User: The target is a response regulator transcription factor from Methylorubrum, possibly just one domain of it.

Target sequence: MPLFPSSLIYVVDDDPAVLHSTCFLFESAGHRAVAFASGEACLTAFPGPSPAVVLLDQIMPGLDGIEVFVRLRHLDPRVPVVLVTGHPNPSIRRRAHAAGIFLVEKPLALDDLSGLIAAGRNDRERLWSGEE

Starting minibinder: MSKLDNIEFKSPSEAEYFKLNFIRFLELKAKEMGVKKFSKKQLDETTEEFVEKSKKYWPIFNQ

Structure prediction before any mutation:
């Protein structure tokens, strides 16, 4: 069966262009995508269906991505999260590393779809810790 | 591509992501079809599918 089994993806970004583009891509590949225009909107979906991954923008009005991640961890500690940014810099990379969250640069590439779902698993956090 | 040139985007970011999404959609469909190049007919049909599916996410197509 295909490399892209159907998965539930949450996409969190305040930019409608990013939300529409990302959701379109995942749905074109056979997944289900739910768009949230803010971190607060995403948080209200919990408790609820458990997504395979949350793609979480770092720079948003109100709660930033790492603040949302911390709150998601309290609501559902096993929810896989990947932090997404268009402007990676040493401060963002350091904060993401300290929080134990995988960081990916926008715009997302097609070849990253299965990797993003896999990166949301806890196993990516262990790779970040240097176990290998 | 010329079919899509008359679209008014609300921001340069929206235009950039829309164009990128078209390229990504072509790549996805080529992979699903098992082809490395589209014939003209395949490209036309895939472009039509892209436009139809884009209506859900880009309301500017829903007039």
């Amino acid at each position: 069966m295909p490399l892209f089994p159907s998965s539930l993806i949450y996409v969190v970004d305040d930019d409608p262009a990013v939300l529409h583009s990302t959701c379109f891509l995942f749905e074109s590949a056979g997944h289900r995508a739910v768009a949230f225009a803010s971190g607060e909107a995403c948080l209200t979906a919990f408790p609820g269906p458990s997504p395979a991954v949350v793609l979480l923008d770092q720079i948003m009005p109100g709660l930033d991505g790492i603040e949302v991640f911390v709150r998601l961890r309290h609501l559902d500690p096993r929810v896989p999260v990947v932090l997404v940014t268009g402007h990676p810099n040493p401060s963002i990379r350091r904060r993401a590393h300290a929080a134990g969250i995988f960081l990916v640069e926008k715009p997302l590439a097609l070849d990253d779809l299965s990797g993003l779902i896999a990166a949301g698993r806890n196993d990516r956090e262990r790779l970040w810790s240097g176990e290998e | 591509m010329s079919k899509l040139d008359n679209i008014e985007f609300k921001s340069p970011s929206e235009a950039e992501y829309f164009k990128l999404n078209f390229i990504r959609f072509l790549e996805l469909k080529a992979k699903e079809m098992g082809v490395k190049k589209f014939s003209k007919k395949q490209l036309d049909e895939t472009t039509e599918e892209f436009v139809e599916k884009s209506k859900k996410y880009w309301p500017i197509f829903n007039q």

Advisor: Every structure and binding outcome here is a computed prediction, not a measurement.

User: Binder Phe50 rests on target Phe24, while binder Tyr57 contacts target His20, Cys23, Phe24 and Glu27. With F50W and Y57H, would the binder hold on more firmly?

Advisor: No, less firmly, by prediction, so the start remains the incumbent. No reliable binding position emerges, leaving the cause unclear.

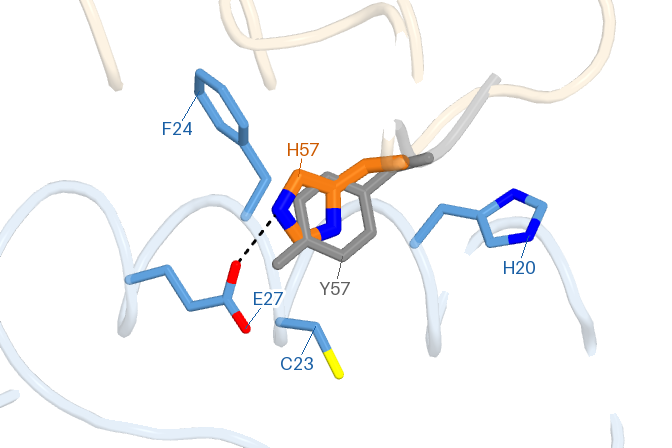
Y57H near target His20, Cys23, Phe24 and Glu27, with the old side chain gray, the new orange and target residues blue. In every panel, a dashed line is a polar contact in that particular model; the discussion ignores those that don't recur across predictions.

User: Consider N21S and S54A. Binder Asn21 hydrogen-bonds to target Ser21 and touches target Phe24, which binder Ser54 grazes. Does the pair raise, lower or preserve binding?

Advisor: It raises predicted binding greatly and becomes the incumbent. The new serine keeps a hydrogen bond to target Ser21, and Ala54 still grazes the target's ring. Smaller side chains may let the helices settle closer, though neither replacement is isolated.

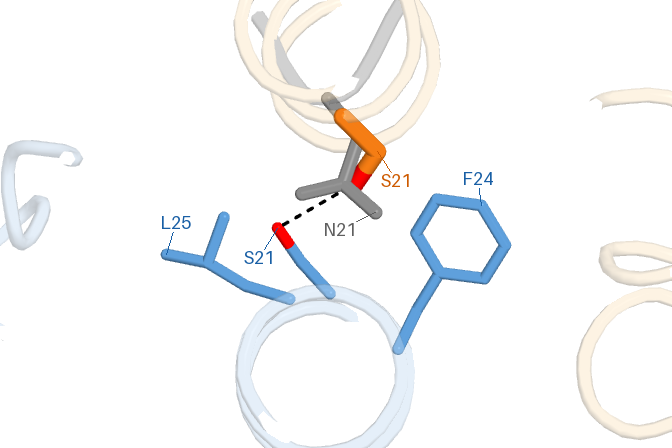
N21S with target Ser21, Phe24 and Leu25.

User: Would you keep or drop S11T, E16Y and Y57F? Binder Ser11 and Glu16 make no lasting target contact; Tyr57 hydrogen-bonds to target Glu27.

Advisor: Keep them as the new incumbent; predicted binding improves. Phe57 packs against target Glu27 instead, Tyr16 brushes target Pro107, and binder Pro59 gains target His20. A plain ring may suit position 57, but the credit is shared.

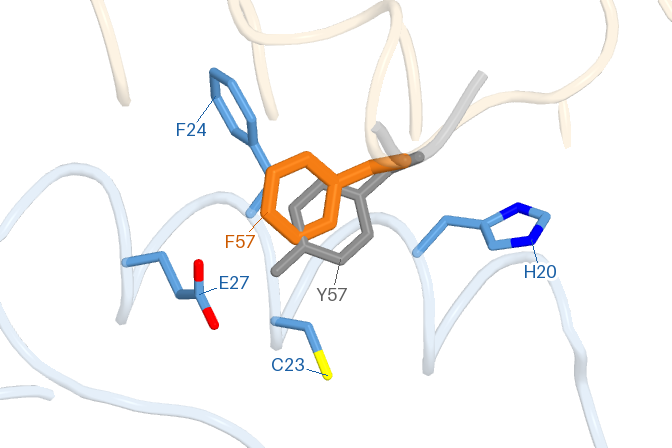
Y57F with target His20, Cys23, Phe24 and Glu27.

User: Do L20I, F25M and F50Y weaken the binder? Its Leu20 sits on target Pro107, its Phe25 on target Phe24 and Ser28, and its Phe50 on target Phe24.

Advisor: Yes, it is predicted to be much weaker, with no dependable docking. Altering two rings around target Phe24 may spoil their fit.

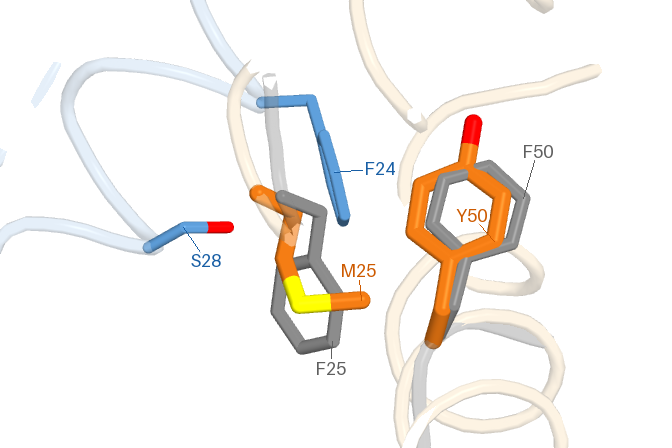
F25M and F50Y with target Phe24 and Ser28.

User: Binder Tyr16 skims target Pro107, Thr46 has no steady contact, and Ala54 skims target Phe24. Would a Y16E, T46V and A54S candidate beat the incumbent?

Advisor: Probably not; it falls far short in the prediction. Glu16 loses the proline, and binder Trp58 trades target Phe24 for Ala17. Two replacements undo earlier ones, suggesting that Tyr16 or Ala54 matters.

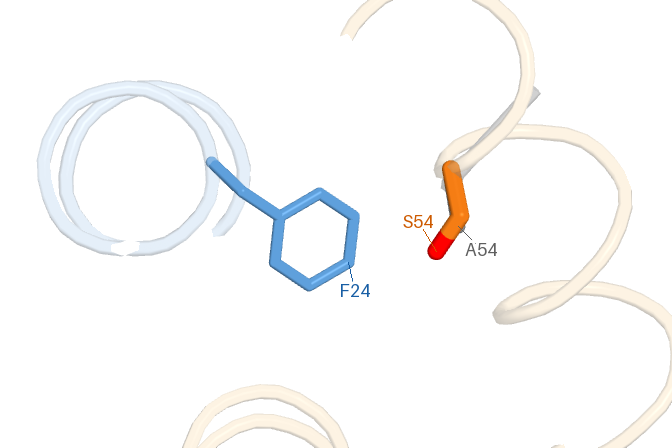
A54S with target Phe24.

User: Say we introduce E14D and P59T. Binder Glu14 touches target Ala17 and hydrogen-bonds to target His20, where binder Pro59 also rests. Gain, loss or no real change?

Advisor: A predicted loss. Those contacts disappear, and the shorter Asp14 lies near target Asp15, where like charges probably repel.

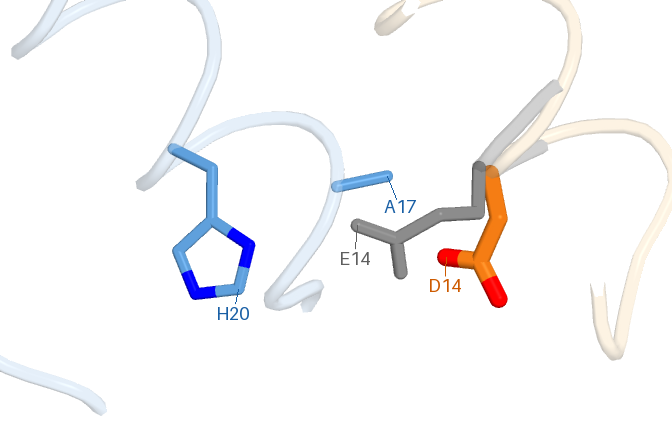
E14D with target Ala17 and His20.

User: Binder Ser21 hydrogen-bonds to target Ser21, and binder Trp58 covers target His20, Ser21 and Phe24. Would S21D with W58F grip more firmly?

Advisor: No, the predicted grip is far weaker. Both new residues retain those partners, so contacts don't explain it. Burying aspartate's charge beside target Phe24 may be costly.

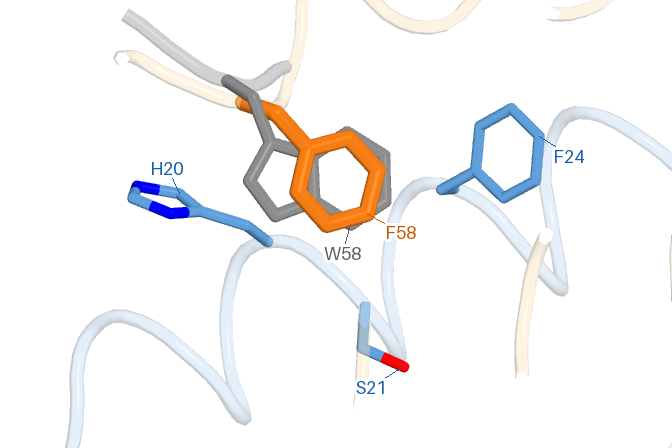
W58F with target His20, Ser21 and Phe24.

User: Consider E14Q, Y16W and R24F. Binder Glu14 meets target Ala17 and His20, Tyr16 grazes target Pro107, and Arg24 touches target Leu25 and hydrogen-bonds to the target's Leu108 backbone. What happens to binding?

Advisor: Predicted binding drops sharply, and the binder's placement becomes uncertain. Phenylalanine cannot make arginine's hydrogen bond, but any of the replacements could be responsible.

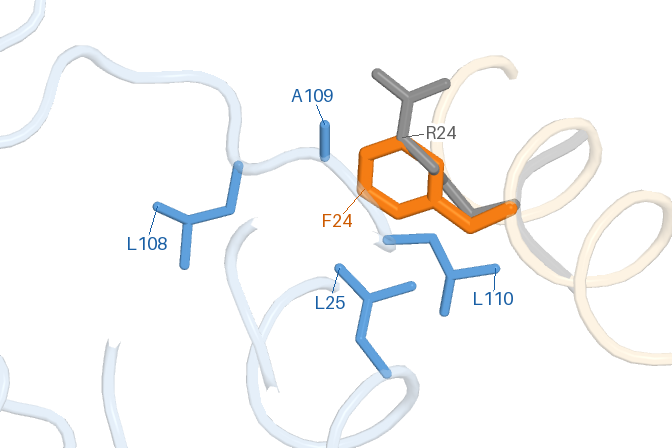
R24F with target Leu25, Leu108, Ala109 and Leu110.

User: Keep or drop S21T with F57T? Binder Ser21 touches target Ser21 and Phe24; Phe57 spans target Cys23, Phe24 and Glu27.

Advisor: Drop them; predicted binding suffers. Thr21 keeps the hydrogen bond and adds target Leu25, but Thr57 no longer packs on target Cys23 or Glu27. Threonine is probably too small to replace that ring.

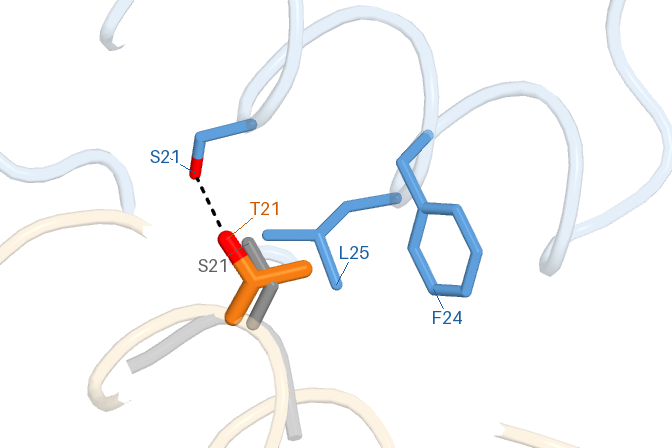
S21T with target Ser21, Phe24 and Leu25.

User: Binder Leu20 leans on target Pro107, and Trp58 on target His20, Ser21 and Phe24. Do L20M and W58I make a weaker binder?

Advisor: Yes, a much weaker one is predicted, with no convincing arrangement on the target. Branched isoleucine may be a poor substitute for a flat ring at 58.

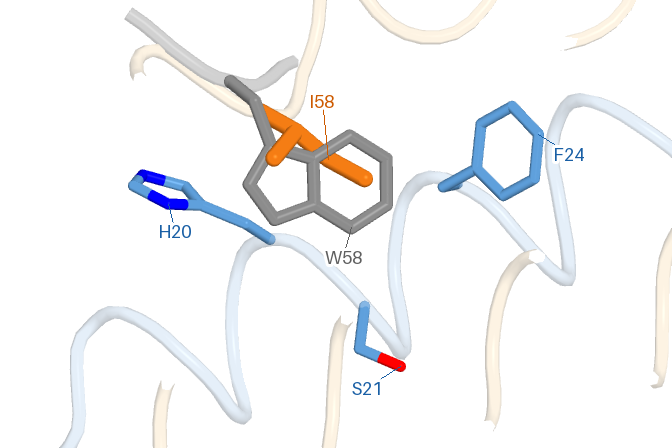
W58I with target His20, Ser21 and Phe24.

User: Would R24K, K53R and W58F beat the incumbent? Binder Arg24 contacts target Leu25 and Leu108, Lys53 grazes target Phe24, and Trp58 covers target His20, Ser21 and Phe24.

Advisor: Most likely, yes; predicted binding improves, making this the incumbent. Lys24 keeps target Leu25 without the backbone hydrogen bond, and Arg53 also brushes target Glu27 and Ser28. Phe58 retains tryptophan's partners, while binder Ala54 now packs against target Phe24, perhaps reflecting a snugger fit. This also points to Asp21 as the likelier problem in the earlier W58F candidate.

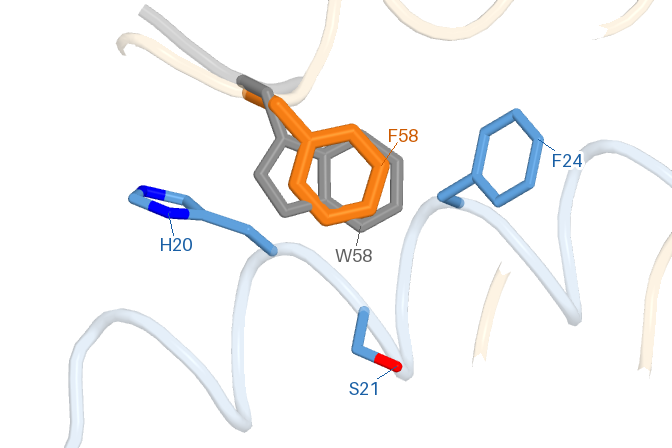
W58F with target His20, Ser21 and Phe24.

User: Say we make L20Y and R53S. Binder Leu20 touches target Pro107, and Arg53 skims target Phe24, Glu27 and Ser28. Gain, loss or neither?

Advisor: No real change is predicted, so the incumbent stays. Tyr20 adds target Leu25 and a hydrogen bond to the target's Leu108 backbone, while Ser53 grazes only target Phe24. The effects may cancel, or both may be small.

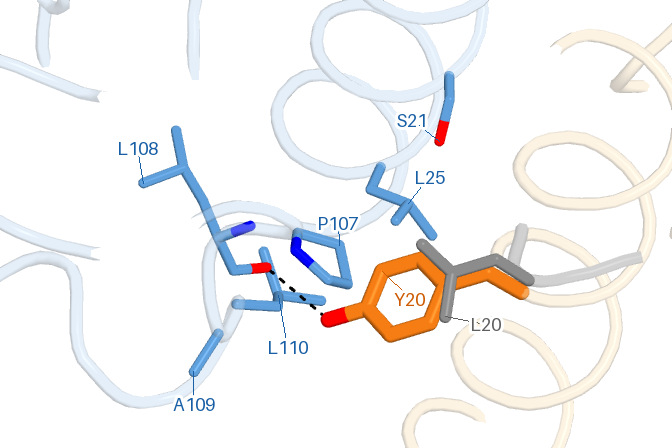
L20Y with target Ser21, Leu25, Pro107, Leu108, Ala109 and Leu110.

User: Would F25Y, F57L and P59A hold more firmly? Binder Phe25 contacts target Phe24 and Ser28; Phe57, target Cys23, Phe24 and Glu27; and Pro59, target His20.

Advisor: No, far less firmly, as modelled. Tyr25 keeps its partners, but Leu57 gives up target Cys23 and Glu27 while picking up His20, which Ala59 loses. Binder Ala54 also slips off target Phe24. Thinner packing is a plausible cause.

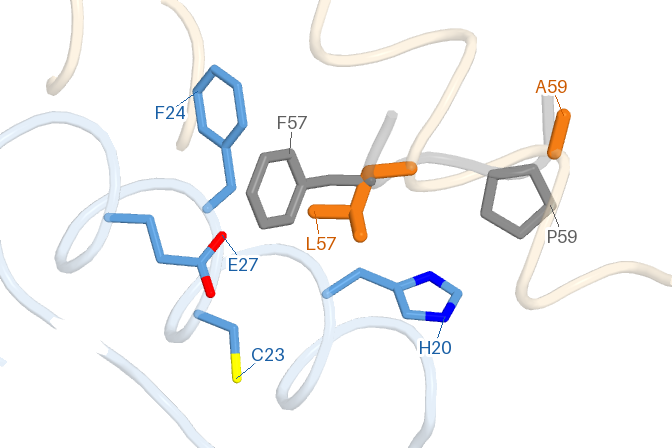
F57L and P59A with target His20, Cys23, Phe24 and Glu27.

User: Consider F25W and F50L. Both binder phenylalanines press on target Phe24, and Phe25 also on target Ser28. Is binding raised, lowered or preserved?

Advisor: It is greatly lowered in the prediction. Trp25 hydrogen-bonds to target Ser28, but Leu50 hardly reaches target Phe24, and binder Leu28 loses target Leu110. Enlarging one side chain apparently fails to compensate for shrinking the other.

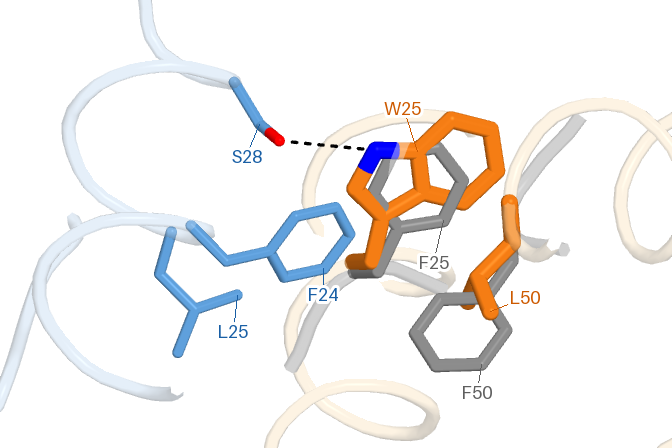
F25W and F50L with target Phe24, Leu25 and Ser28.

User: Binder Tyr17 lies on target Ala17, Val18 and Ser21, and Phe57 on target Cys23, Phe24 and Glu27. Keep or drop Y17F with F57W?

Advisor: Drop them; binding is expected to suffer. Phe17 keeps its partners, Trp57 reaches target His20 and Ala35 and hydrogen-bonds to Glu27, and salt bridges form elsewhere. However, binder Phe58 and Pro59 lose target His20, so the larger ring may displace useful neighbours.

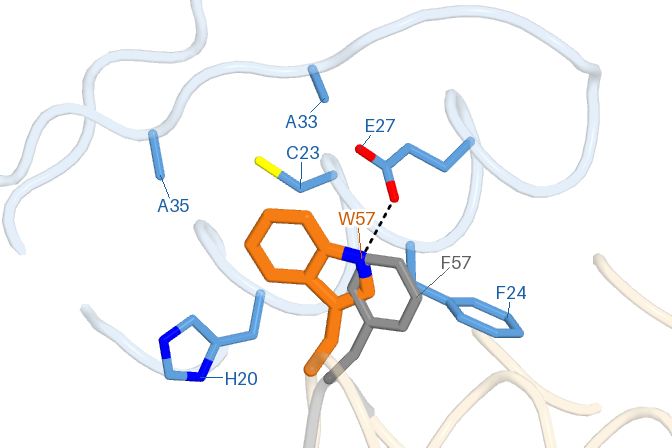
F57W with target His20, Cys23, Phe24, Glu27, Ala33 and Ala35.

User: Do L28I, F50M and R53W weaken binding? Binder Leu28 packs against target Ser28, Ala29 and Leu110, Phe50 against target Phe24, and Arg53 brushes target Phe24, Glu27 and Ser28.

Advisor: Yes, predicted binding is far weaker. Met50 still meets target Phe24 and Trp53 hydrogen-bonds to target Ser28, but Ile28 has no steady contact. Leucine's shape may be needed to reach that patch.

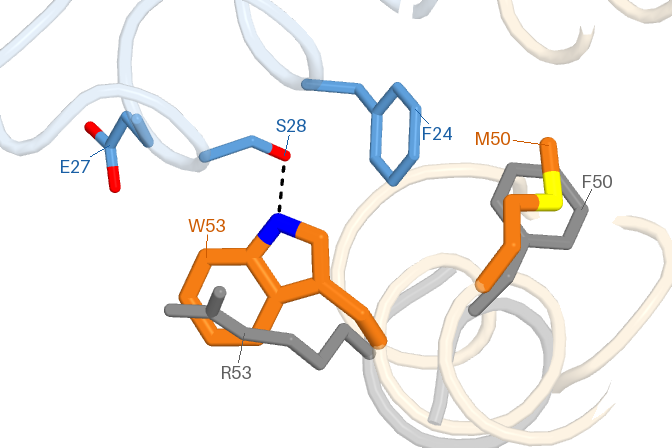
R53W and F50M with target Phe24, Glu27 and Ser28.

User: Binder Ser13 hydrogen-bonds to target Asp15, while Phe25 and Ala54 flank target Phe24. Would S13H, F25K and A54F beat the incumbent?

Advisor: Probably not; the prediction falls far short and yields no trustworthy complex. A charge at 25 and bulk at 54 could each disrupt the nonpolar pocket around target Phe24.

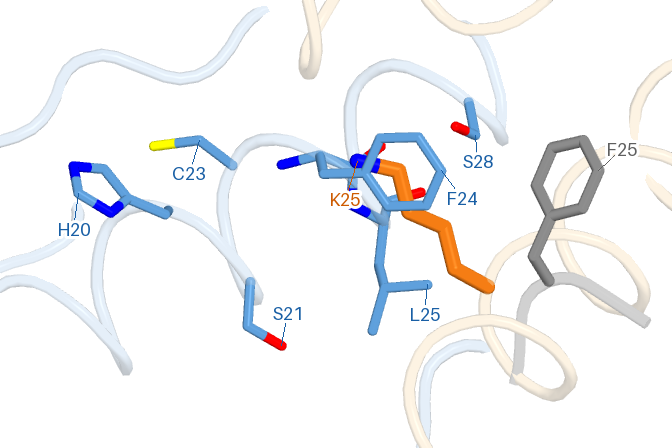
F25K, laid onto the earlier design's pose, with target His20, Ser21, Cys23, Phe24, Leu25 and Ser28.

User: Which design is best overall?

Advisor: The one carrying S11T, E16Y, N21S, R24K, K53R, S54A, Y57F and W58F. It is predicted to bind far better than the start, with a confidently modelled interface.

Final sequence: MSKLDNIEFKTPSEAYYFKLSFIKFLELKAKEMGVKKFSKKQLDETTEEFVERAKKFFPIFNQ

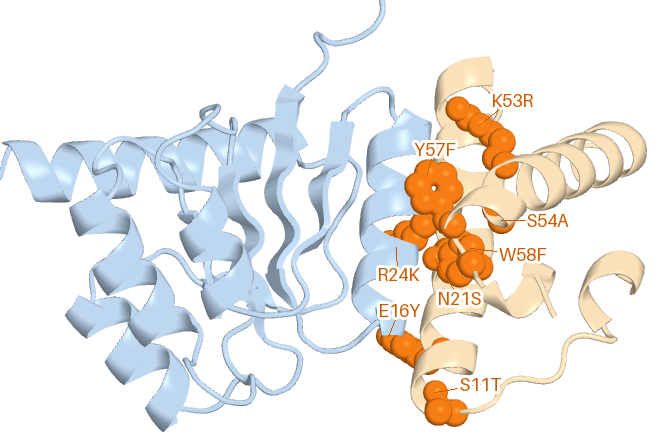
The whole final complex, with the target pale blue, the binder pale orange and side chains that differ from the start as orange spheres.

User: What does this target want from a binder?

Advisor: The predictions favor a close nonpolar pocket around target Phe24, formed by binder phenylalanines at 25, 50, 57 and 58, with small Ala54 and a small, neutral Ser21 that hydrogen-bonds to target Ser21. Around it, binder Tyr17 covers target Ala17 and Val18, Leu20 meets target Pro107, Lys24 meets target Leu25, Leu28 reaches target Ala29 and Leu110, and Pro59 rests on target His20. Binder Ser13 hydrogen-bonds to target Asp15.

They disfavor charge or extra bulk inside the pocket, nonaromatic substitutes for its rings, and an aspartate near target Asp15. Extra hydrogen bonds do not guarantee a predicted gain. Because replacements came in groups, each preference for a single position remains an inference.